The starting design is a 90-residue minibinder that rests its second and third helices, and the loop between them, against a largely helical face of a bacterial peptidase. All structures and outcomes here are computational predictions, and none comes from an assay.

Target sequence: MIVKIKHAGLRRFWETEQTKGLNPVWIEKFRRILFALDLAANPTDMDFPGFRLHALKRELAGFYAVDVSGNWRIIFRFEEGNTTDIDLIDYH

Starting design: MSEEEKEELEERKRAVKVLKVLKKIVKELDKEAKEKGNEEAKELVEKLLKRLEKGIYIYANPNANLGELFEGTAERFVKEIEEVKEILAQ

Co-folded model of the target and the binder:
């Protein structure tokens, strides 16, 4: 289950279906990623074609990332079988 | 259409059918939670209904990178439904 979304626009979208502040081209991908995160119990549950799931390192150790578009990623971590600290970042 | 694509389409149709059945079950639990005045169960049911609707939308619209059915999707929701039933039984 999703416990916490750090990104305000994604949190609003997940909770209310409002898309204000989000790139309209990415809305359907956000919907799929967030639904997958809601049902995921461990990182391998996020390993879908096109998501390019990978673990992050250094200051983001313990986080995983999936691709949105270009350098944009949704990042997240697992806590007690739930997904938390979900954020949308531009990652180089 | 490839055989893999045909199989995915049929799995998506089956998933939508199962999720709609689960939604009907959760709607009955919503009535019970309201009748019993169980605030914990009401909150869980409200979240479950919203999450089931999202699943129905996604599986009904095959343009997702989620080309395969989550094998455990229905099982996850069934487990959560059983947890609500246990709360309501107390």
């Amino acid at each position: 289950m999703i416990v916490k979304i750090k990104h305000a626009g994604l949190r609003r979208f997940w909770e209310t279906e409002q898309t204000k502040g989000l790139n309209p081209v990415w809305i359907e991908k956000f919907r799929r990623i967030l639904f997958a995160l809601d049902l995921a119990a461990n990182p391998t549950d996020m390993d879908f074609p096109g998501f390019r799931l990978h673990a992050l390192k250094r200051e983001l150790a313990g986080f995983y990332a999936v691709d949105v578009s270009g350098n944009w990623r949704i990042i997240f971590r697992f806590e007690e079988g739930n997904t938390t600290d979900i954020d949308l970042i531009d990652y180089h | 259409m490839s055989e893999e694509e045909k199989e995915e389409l049929e799995e998506r149709k089956r998933a939508v059918k199962v999720l709609k059945v689960l939604k009907k079950i959760v709607k009955e639990l919503d009535k019970e939670a309201k009748e019993k005045g169980n605030e914990e169960a009401k909150e869980l049911v409200e979240k479950l209904l919203k999450r089931l609707e999202k699943g129905i939308y996604i599986y009904a619209n095959p343009n997702a990178n989620l080309g395969e059915l989550f094998e455990g999707t229905a099982e996850r929701f069934v487990k959560e439904i059983e947890e609500v039933k246990e709360i309501l039984a107390q």

On binder helix 2, R51 forms a salt bridge with the target's D38. Binder K54 packs on the target's W14, hydrogen-bonds to its backbone and pairs with target E17. Binder Y57, I58 and Y59 cover the target's R31 and F35, while A64 in the loop meets target R32. Further along, binder L66 and E68 lie against the target's F48, and binder T73, R76 and F77 gather around its L39.

Each variant is built on the best design so far, called the reference, and compared with it. Mutations always refer to the binder.

## Variant 1: Y57F, E68Y, E71V

Owing to Y57F, E68Y and E71V together, the complex is predicted to weaken. Binder F57 lies on the target's R31 as the tyrosine did, position 68 shifts from target F48 to P49, and position 71 makes no lasting contact either way. These contacts do not single out a cause, and the starting design remains the reference.

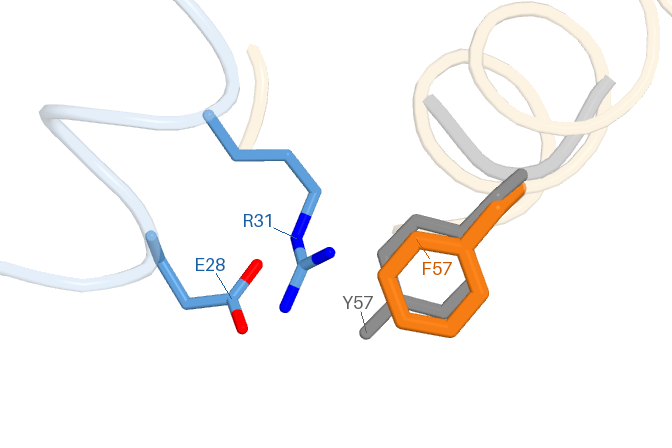
Y57F beside target E28 and R31, with the old side chain gray, the new one orange and target residues blue. Here and below, any dashes link polar atoms that lie close in one sampled model; only those that persist from model to model count as bonds in the text.

## Variant 2: P62D, N63S, L69M

With P62D, N63S and L69M in place, the binder plausibly binds the target better in the model. In the loop, D62 adds a salt bridge to the target's R32, despite sitting near the like charge of target E28. S63 loses the asparagine's faint touch on R32. On helix 3, flexible M69 reaches the target's F35, A36 and F48, where leucine had no steady contact. The charge pair and the nonpolar packing may both help, but neither is isolated. All three mutations enter the reference.

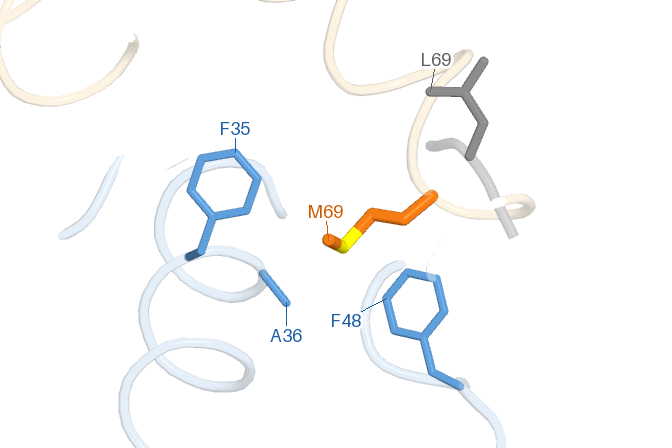
L69M with target F35, A36 and F48.

## Variant 3: E68Y

When E68Y is introduced into the reference, predicted binding improves. The glutamate only grazes the target's F48 and P49, whereas tyrosine packs against both, and an aromatic ring probably suits that nonpolar surface better than a carboxylate. Elsewhere, binder S63 gains a backbone hydrogen bond to target E28, and binder M69 leaves target F35. E68Y is carried forward.

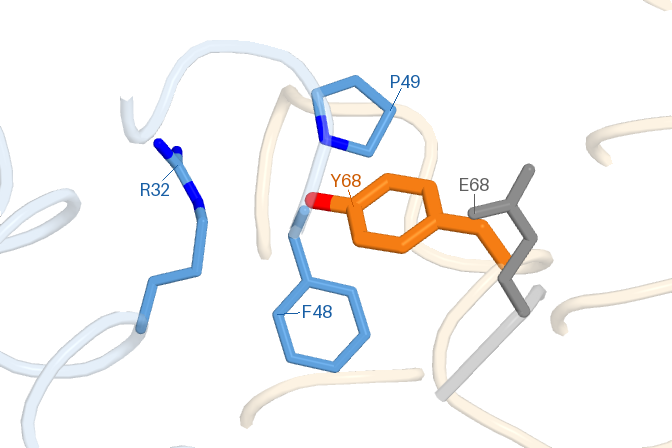
E68Y with target R32, F48 and P49.

## Variant 4: A64G

For A64G, the predicted binding outlook is strongly negative. The loop alanine only brushes the target's R32, and glycine has no steady contact. Binder S63 also loses its hydrogen bonds to target E28, and binder R76 a salt bridge to target D45. Glycine may loosen the loop enough to disturb these contacts, and A64 stays.

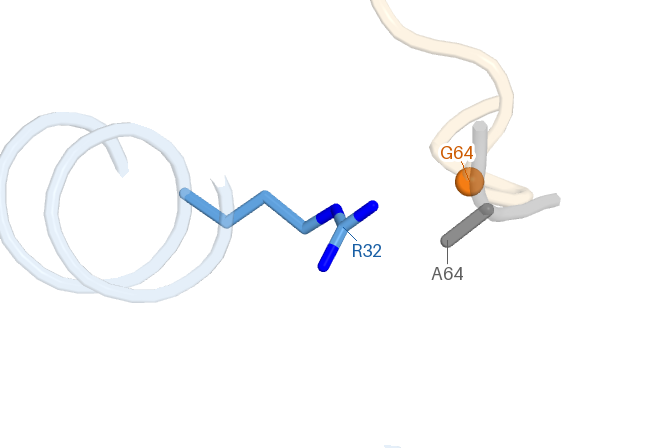
A64G near target R32.

## Variant 5: T73V

Owing to T73V, the modelled complex strengthens. Both side chains pack on the target's F35 and L39 from helix 3. Valine has nearly the shape of threonine with a methyl in place of the hydroxyl, so the gain likely comes from removing a polar group from a greasy contact. T73V joins the reference.

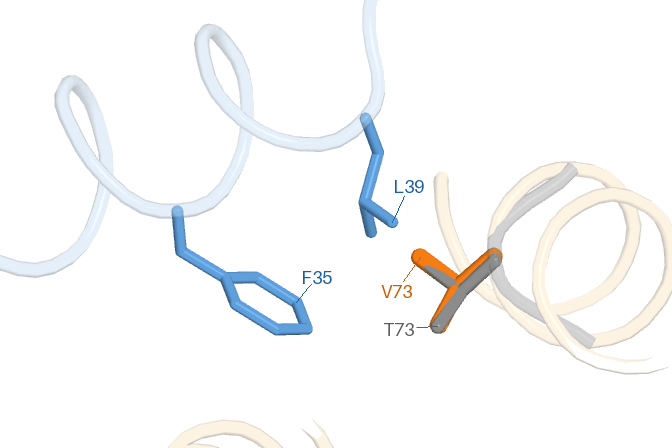
T73V against target F35 and L39.

## Variant 6: L66P

With L66P in place, the binder is expected to bind less well. In the reference, this loop leucine packs on the target's R32, which proline hardly reaches. The lost packing is a plausible cause, and proline also restricts the backbone. L66 is retained.

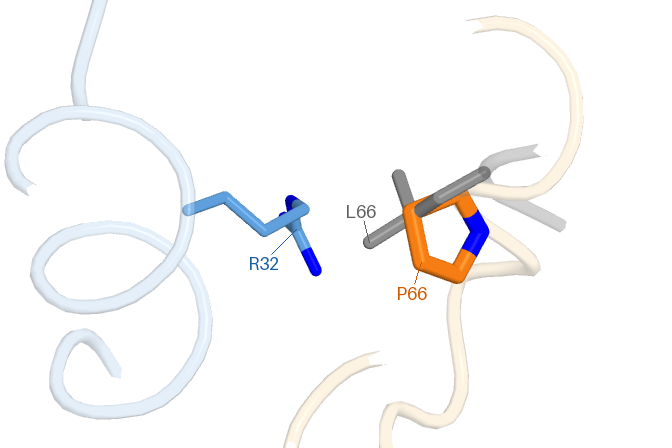
L66P beside target R32.

## Variant 7: K54E, D62S, Y68M

When K54E, D62S and Y68M are introduced together, predicted binding declines sharply. The variant cannot be placed reliably on the target, so its contacts are unknown. The mutations remove the charges that pair with target E17 and R32, along with the ring on target F48 and P49. Any of these could matter, and none of the mutations is kept.

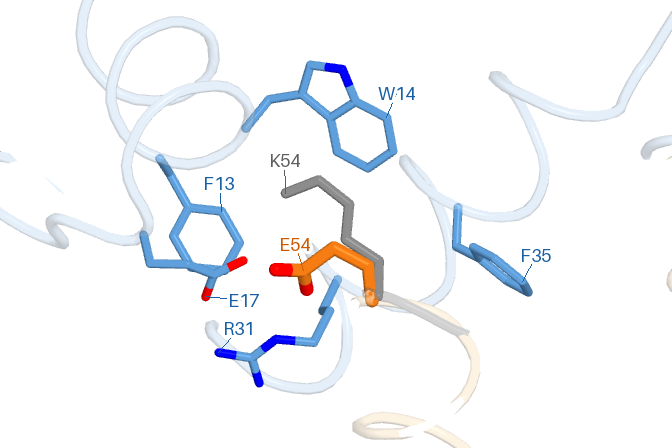
K54E with target F13, W14, E17, R31 and F35, the variant laid onto the earlier design's pose.

## Variant 8: K54H

For K54H, the computed outlook is much poorer binding. Again, no trustworthy binding mode emerges. Histidine is shorter than lysine and mostly uncharged, so it probably cannot serve both the target's W14 backbone and its E17. K54 stays.

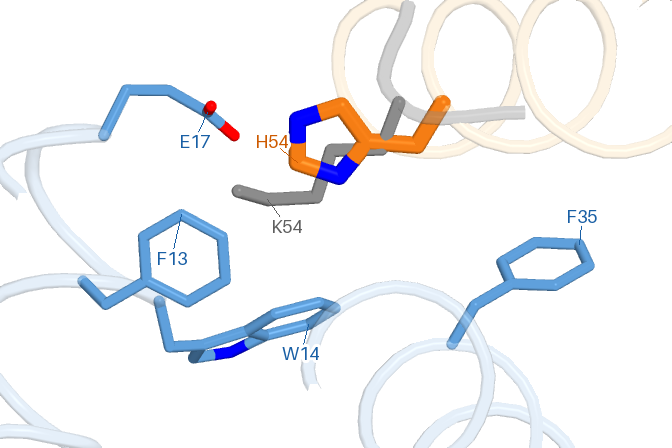
K54H with target F13, W14, E17 and F35.

## Variant 9: Y57F

With Y57F alone, the complex is predicted to hold about as well as before. Either ring packs on the target's R31, so the hydroxyl appears dispensable. The reference keeps Y57. Since E68Y helps by itself, suspicion for variant 1 falls on E71V, though it is never tested alone and the backgrounds differ.

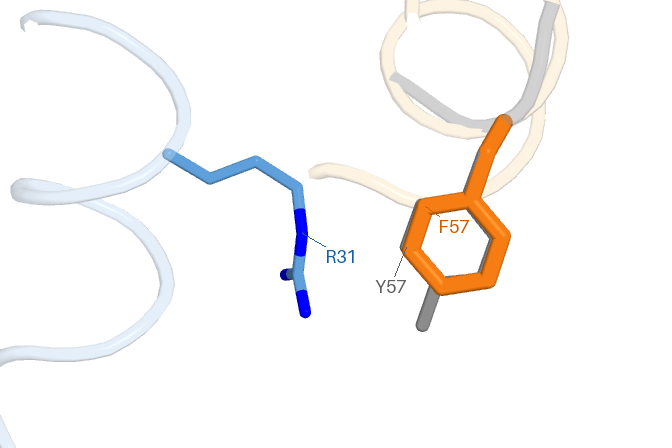
Y57F against target R31.

## Variant 10: L66Q

With L66Q in place, the binder is predicted to bind far worse. Glutamine gives up the packing on target R32 and only skims target P49. Binder S63 loses its hydrogen bonds to target E28, and binder Y68 comes off P49. Taken with L66P, this suggests that leucine's nonpolar bulk helps seat the loop, and it remains.

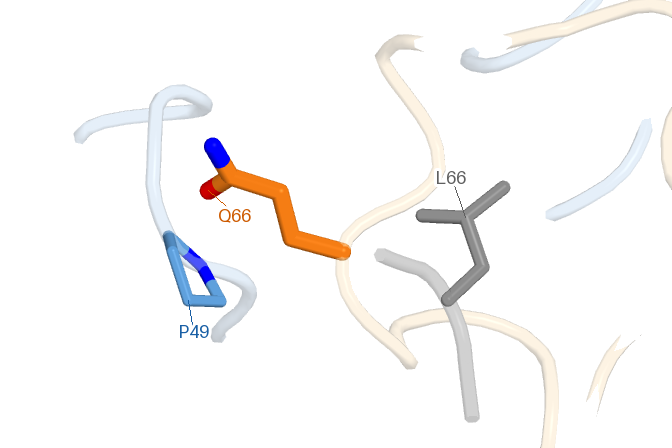
L66Q near target P49, the old binder laid onto the new pose.

## Variant 11: N65D

When N65D is introduced, modelled binding drops steeply. Neither residue holds a contact with the target, although binder S63 loses its backbone hydrogen bond to target E28. The added charge may unsettle the loop, but the contacts do little to explain so large a drop. The mutation is discarded.

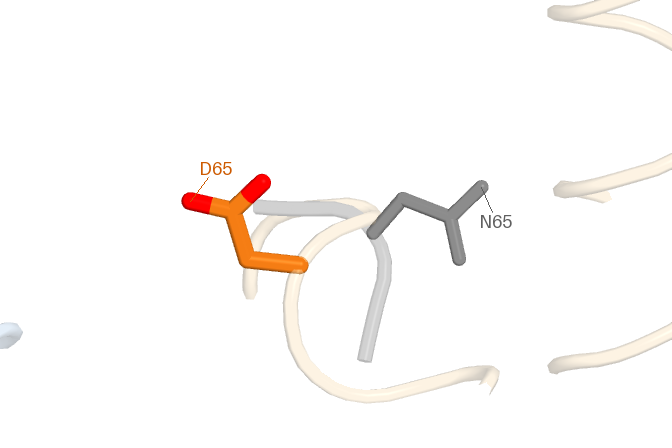
N65D, with no target residue close enough to be drawn.

## Variant 12: R51A

The predicted binding outlook for R51A is strongly negative. On helix 2, the arginine packs on the target's M1 and D38 and forms a salt bridge with the latter. Alanine has neither the reach nor the charge, and the model finds no dependable placement for the binder. R51 stays.

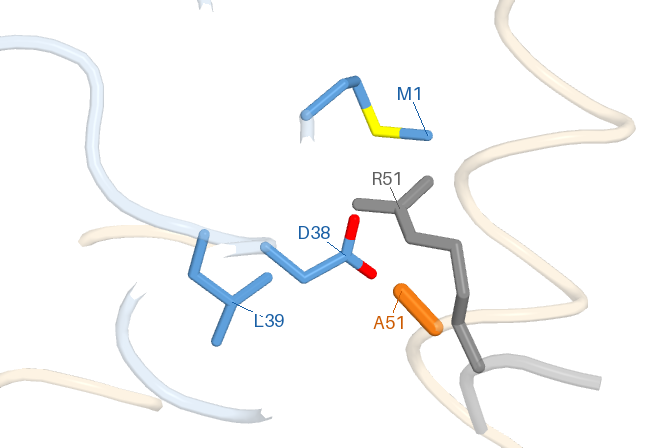
R51A with target M1, D38 and L39.

## Variant 13: R51N

Owing to R51N, the computed complex weakens greatly. Its arrangement is as uncertain as with alanine. Asparagine can hydrogen-bond but is short and neutral, so polarity alone seems unable to replace the arginine's pairing with target D38. The reference is unchanged.

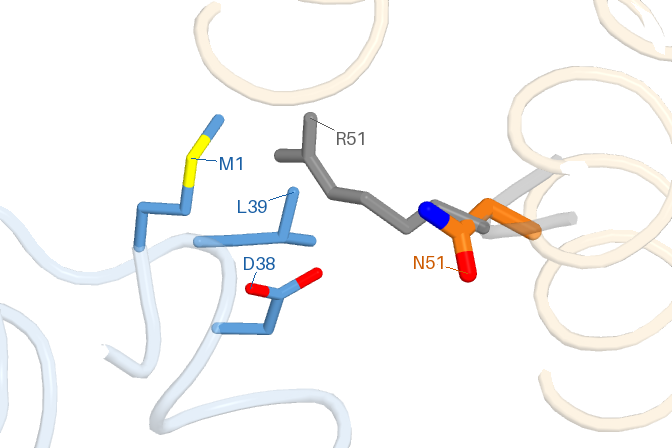
R51N with target M1, D38 and L39.

## Variant 14: D62G

With D62G in place, the binder is expected to bind much more weakly. Glycine loses the packing and salt bridge on target R32. Binder S63 also loses its backbone hydrogen bond to target E28, and binder M69 leaves target A36. The aspartate appears worth its closeness to E28, though glycine's flexibility may add to the loss. D62 is kept.

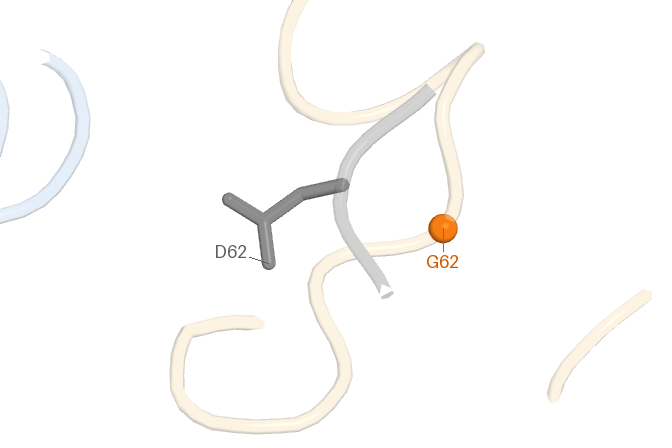
D62G, the old binder laid onto the new pose, with no target residue close enough to be drawn.

## Variant 15: R76L

When R76L is introduced, predicted binding falls a long way. Leucine keeps the arginine's contact with target L39 and also meets target D45, whose charge it cannot complement. Binder M69 and V73 gain packing on the target's F51 and F48, respectively. On helix 2, however, R51 leaves target M1, and K54 loses its polar links to target W14 and E17. The binder seems to shift toward helix 3 at the expense of helix 2, and R76 is retained.

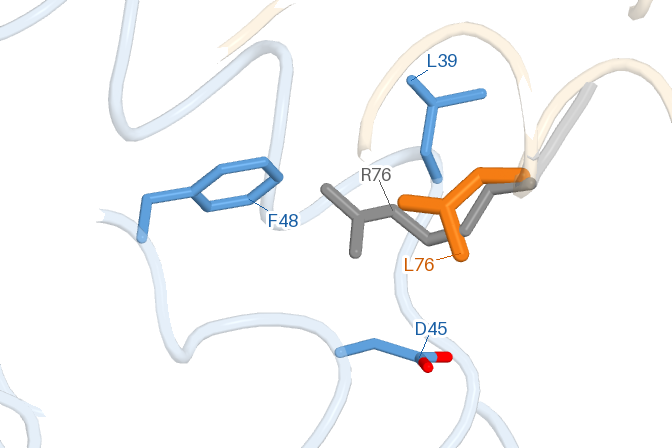
R76L with target L39, D45 and F48, the old binder laid onto the new pose.

## Variant 16: K54F

For K54F, the modelled binding outlook is heavily negative. The ring packs broadly on the target's F13, W14, E17 and R31, and binder Y59 regains target F35, but the lysine's hydrogen bond and salt bridge are gone. Binder S63 also loses its bonds to target E28, and binder Y68 leaves target P49. Extra packing apparently cannot replace the charged amine, so K54 stays.

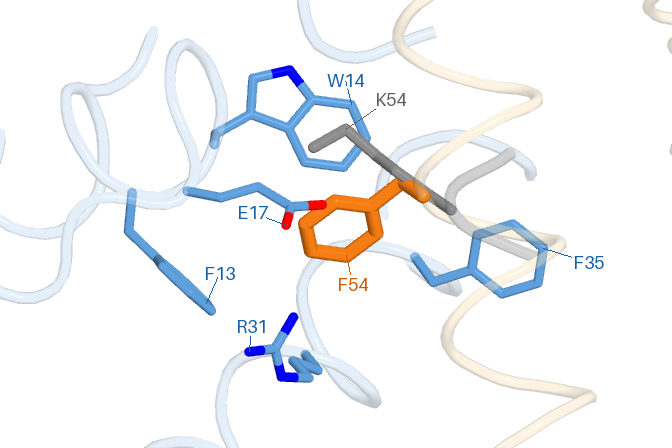
K54F with target F13, W14, E17, R31 and F35.

## Variant 17: K54Q

Owing to K54Q, the complex is predicted to weaken severely. Glutamine still packs on target W14 but makes neither of the lysine's polar links. Binder Y59 and L66 pick up the target's F35 and F48, while binder R51 leaves target M1 and binder S63 loses its backbone bond to target E28. Every replacement tried at position 54 lacks a long, positively charged side chain, which likely explains their shared result. The mutation is not kept.

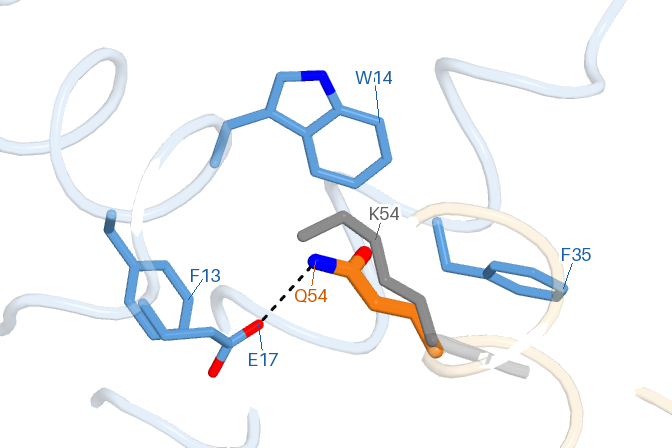
K54Q with target F13, W14, E17 and F35.

## The resulting design

The best design overall is variant 5, which carries P62D, N63S, E68Y, L69M and T73V. It is predicted to bind far better than the start, and its interface is modelled with confidence.

Final sequence: MSEEEKEELEERKRAVKVLKVLKKIVKELDKEAKEKGNEEAKELVEKLLKRLEKGIYIYANDSANLGYMFEGVAERFVKEIEEVKEILAQ

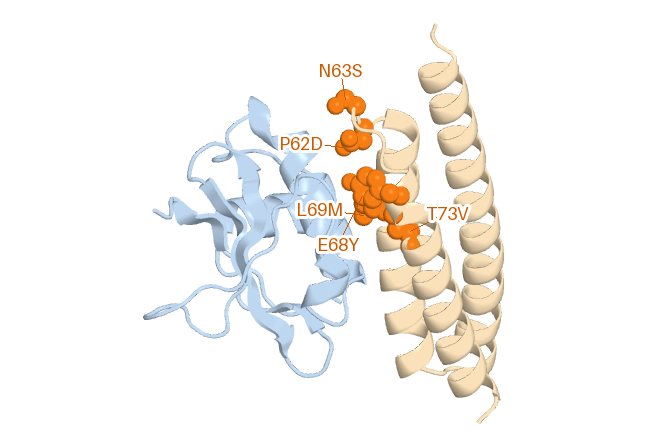
The whole final complex, with the target pale blue, the binder pale orange and the side chains that differ from the start as orange spheres.

## What the target wants

The predictions favor long, positively charged side chains on binder helix 2: R51 for the target's D38, and K54 for its E17 and W14 backbone. Next to them, either Y or F at position 57 covers target R31, with binder I58 spanning target R31 and F35.

In the binder's loop, they favor D62 and L66 against target R32, with binder S63 hydrogen-bonding to target E28 and R32. On helix 3, they favor an aromatic Y68 on the target's F48 and P49, and nonpolar M69, V73 and F77 over its F35, A36, L39 and F48. Binder R76 is preferred to leucine beside target L39. The individual benefits of S63 and M69 remain untested, as do substitutions of I58 and F77.

The changes to avoid are loss of the positive charge at binder position 51 or 54, glycine at 62 or 64, proline or glutamine at 66, and aspartate at 65. Even loop residues with little or no target contact can matter to predicted binding, and extra packing does not appear to make up for lost salt bridges and hydrogen bonds.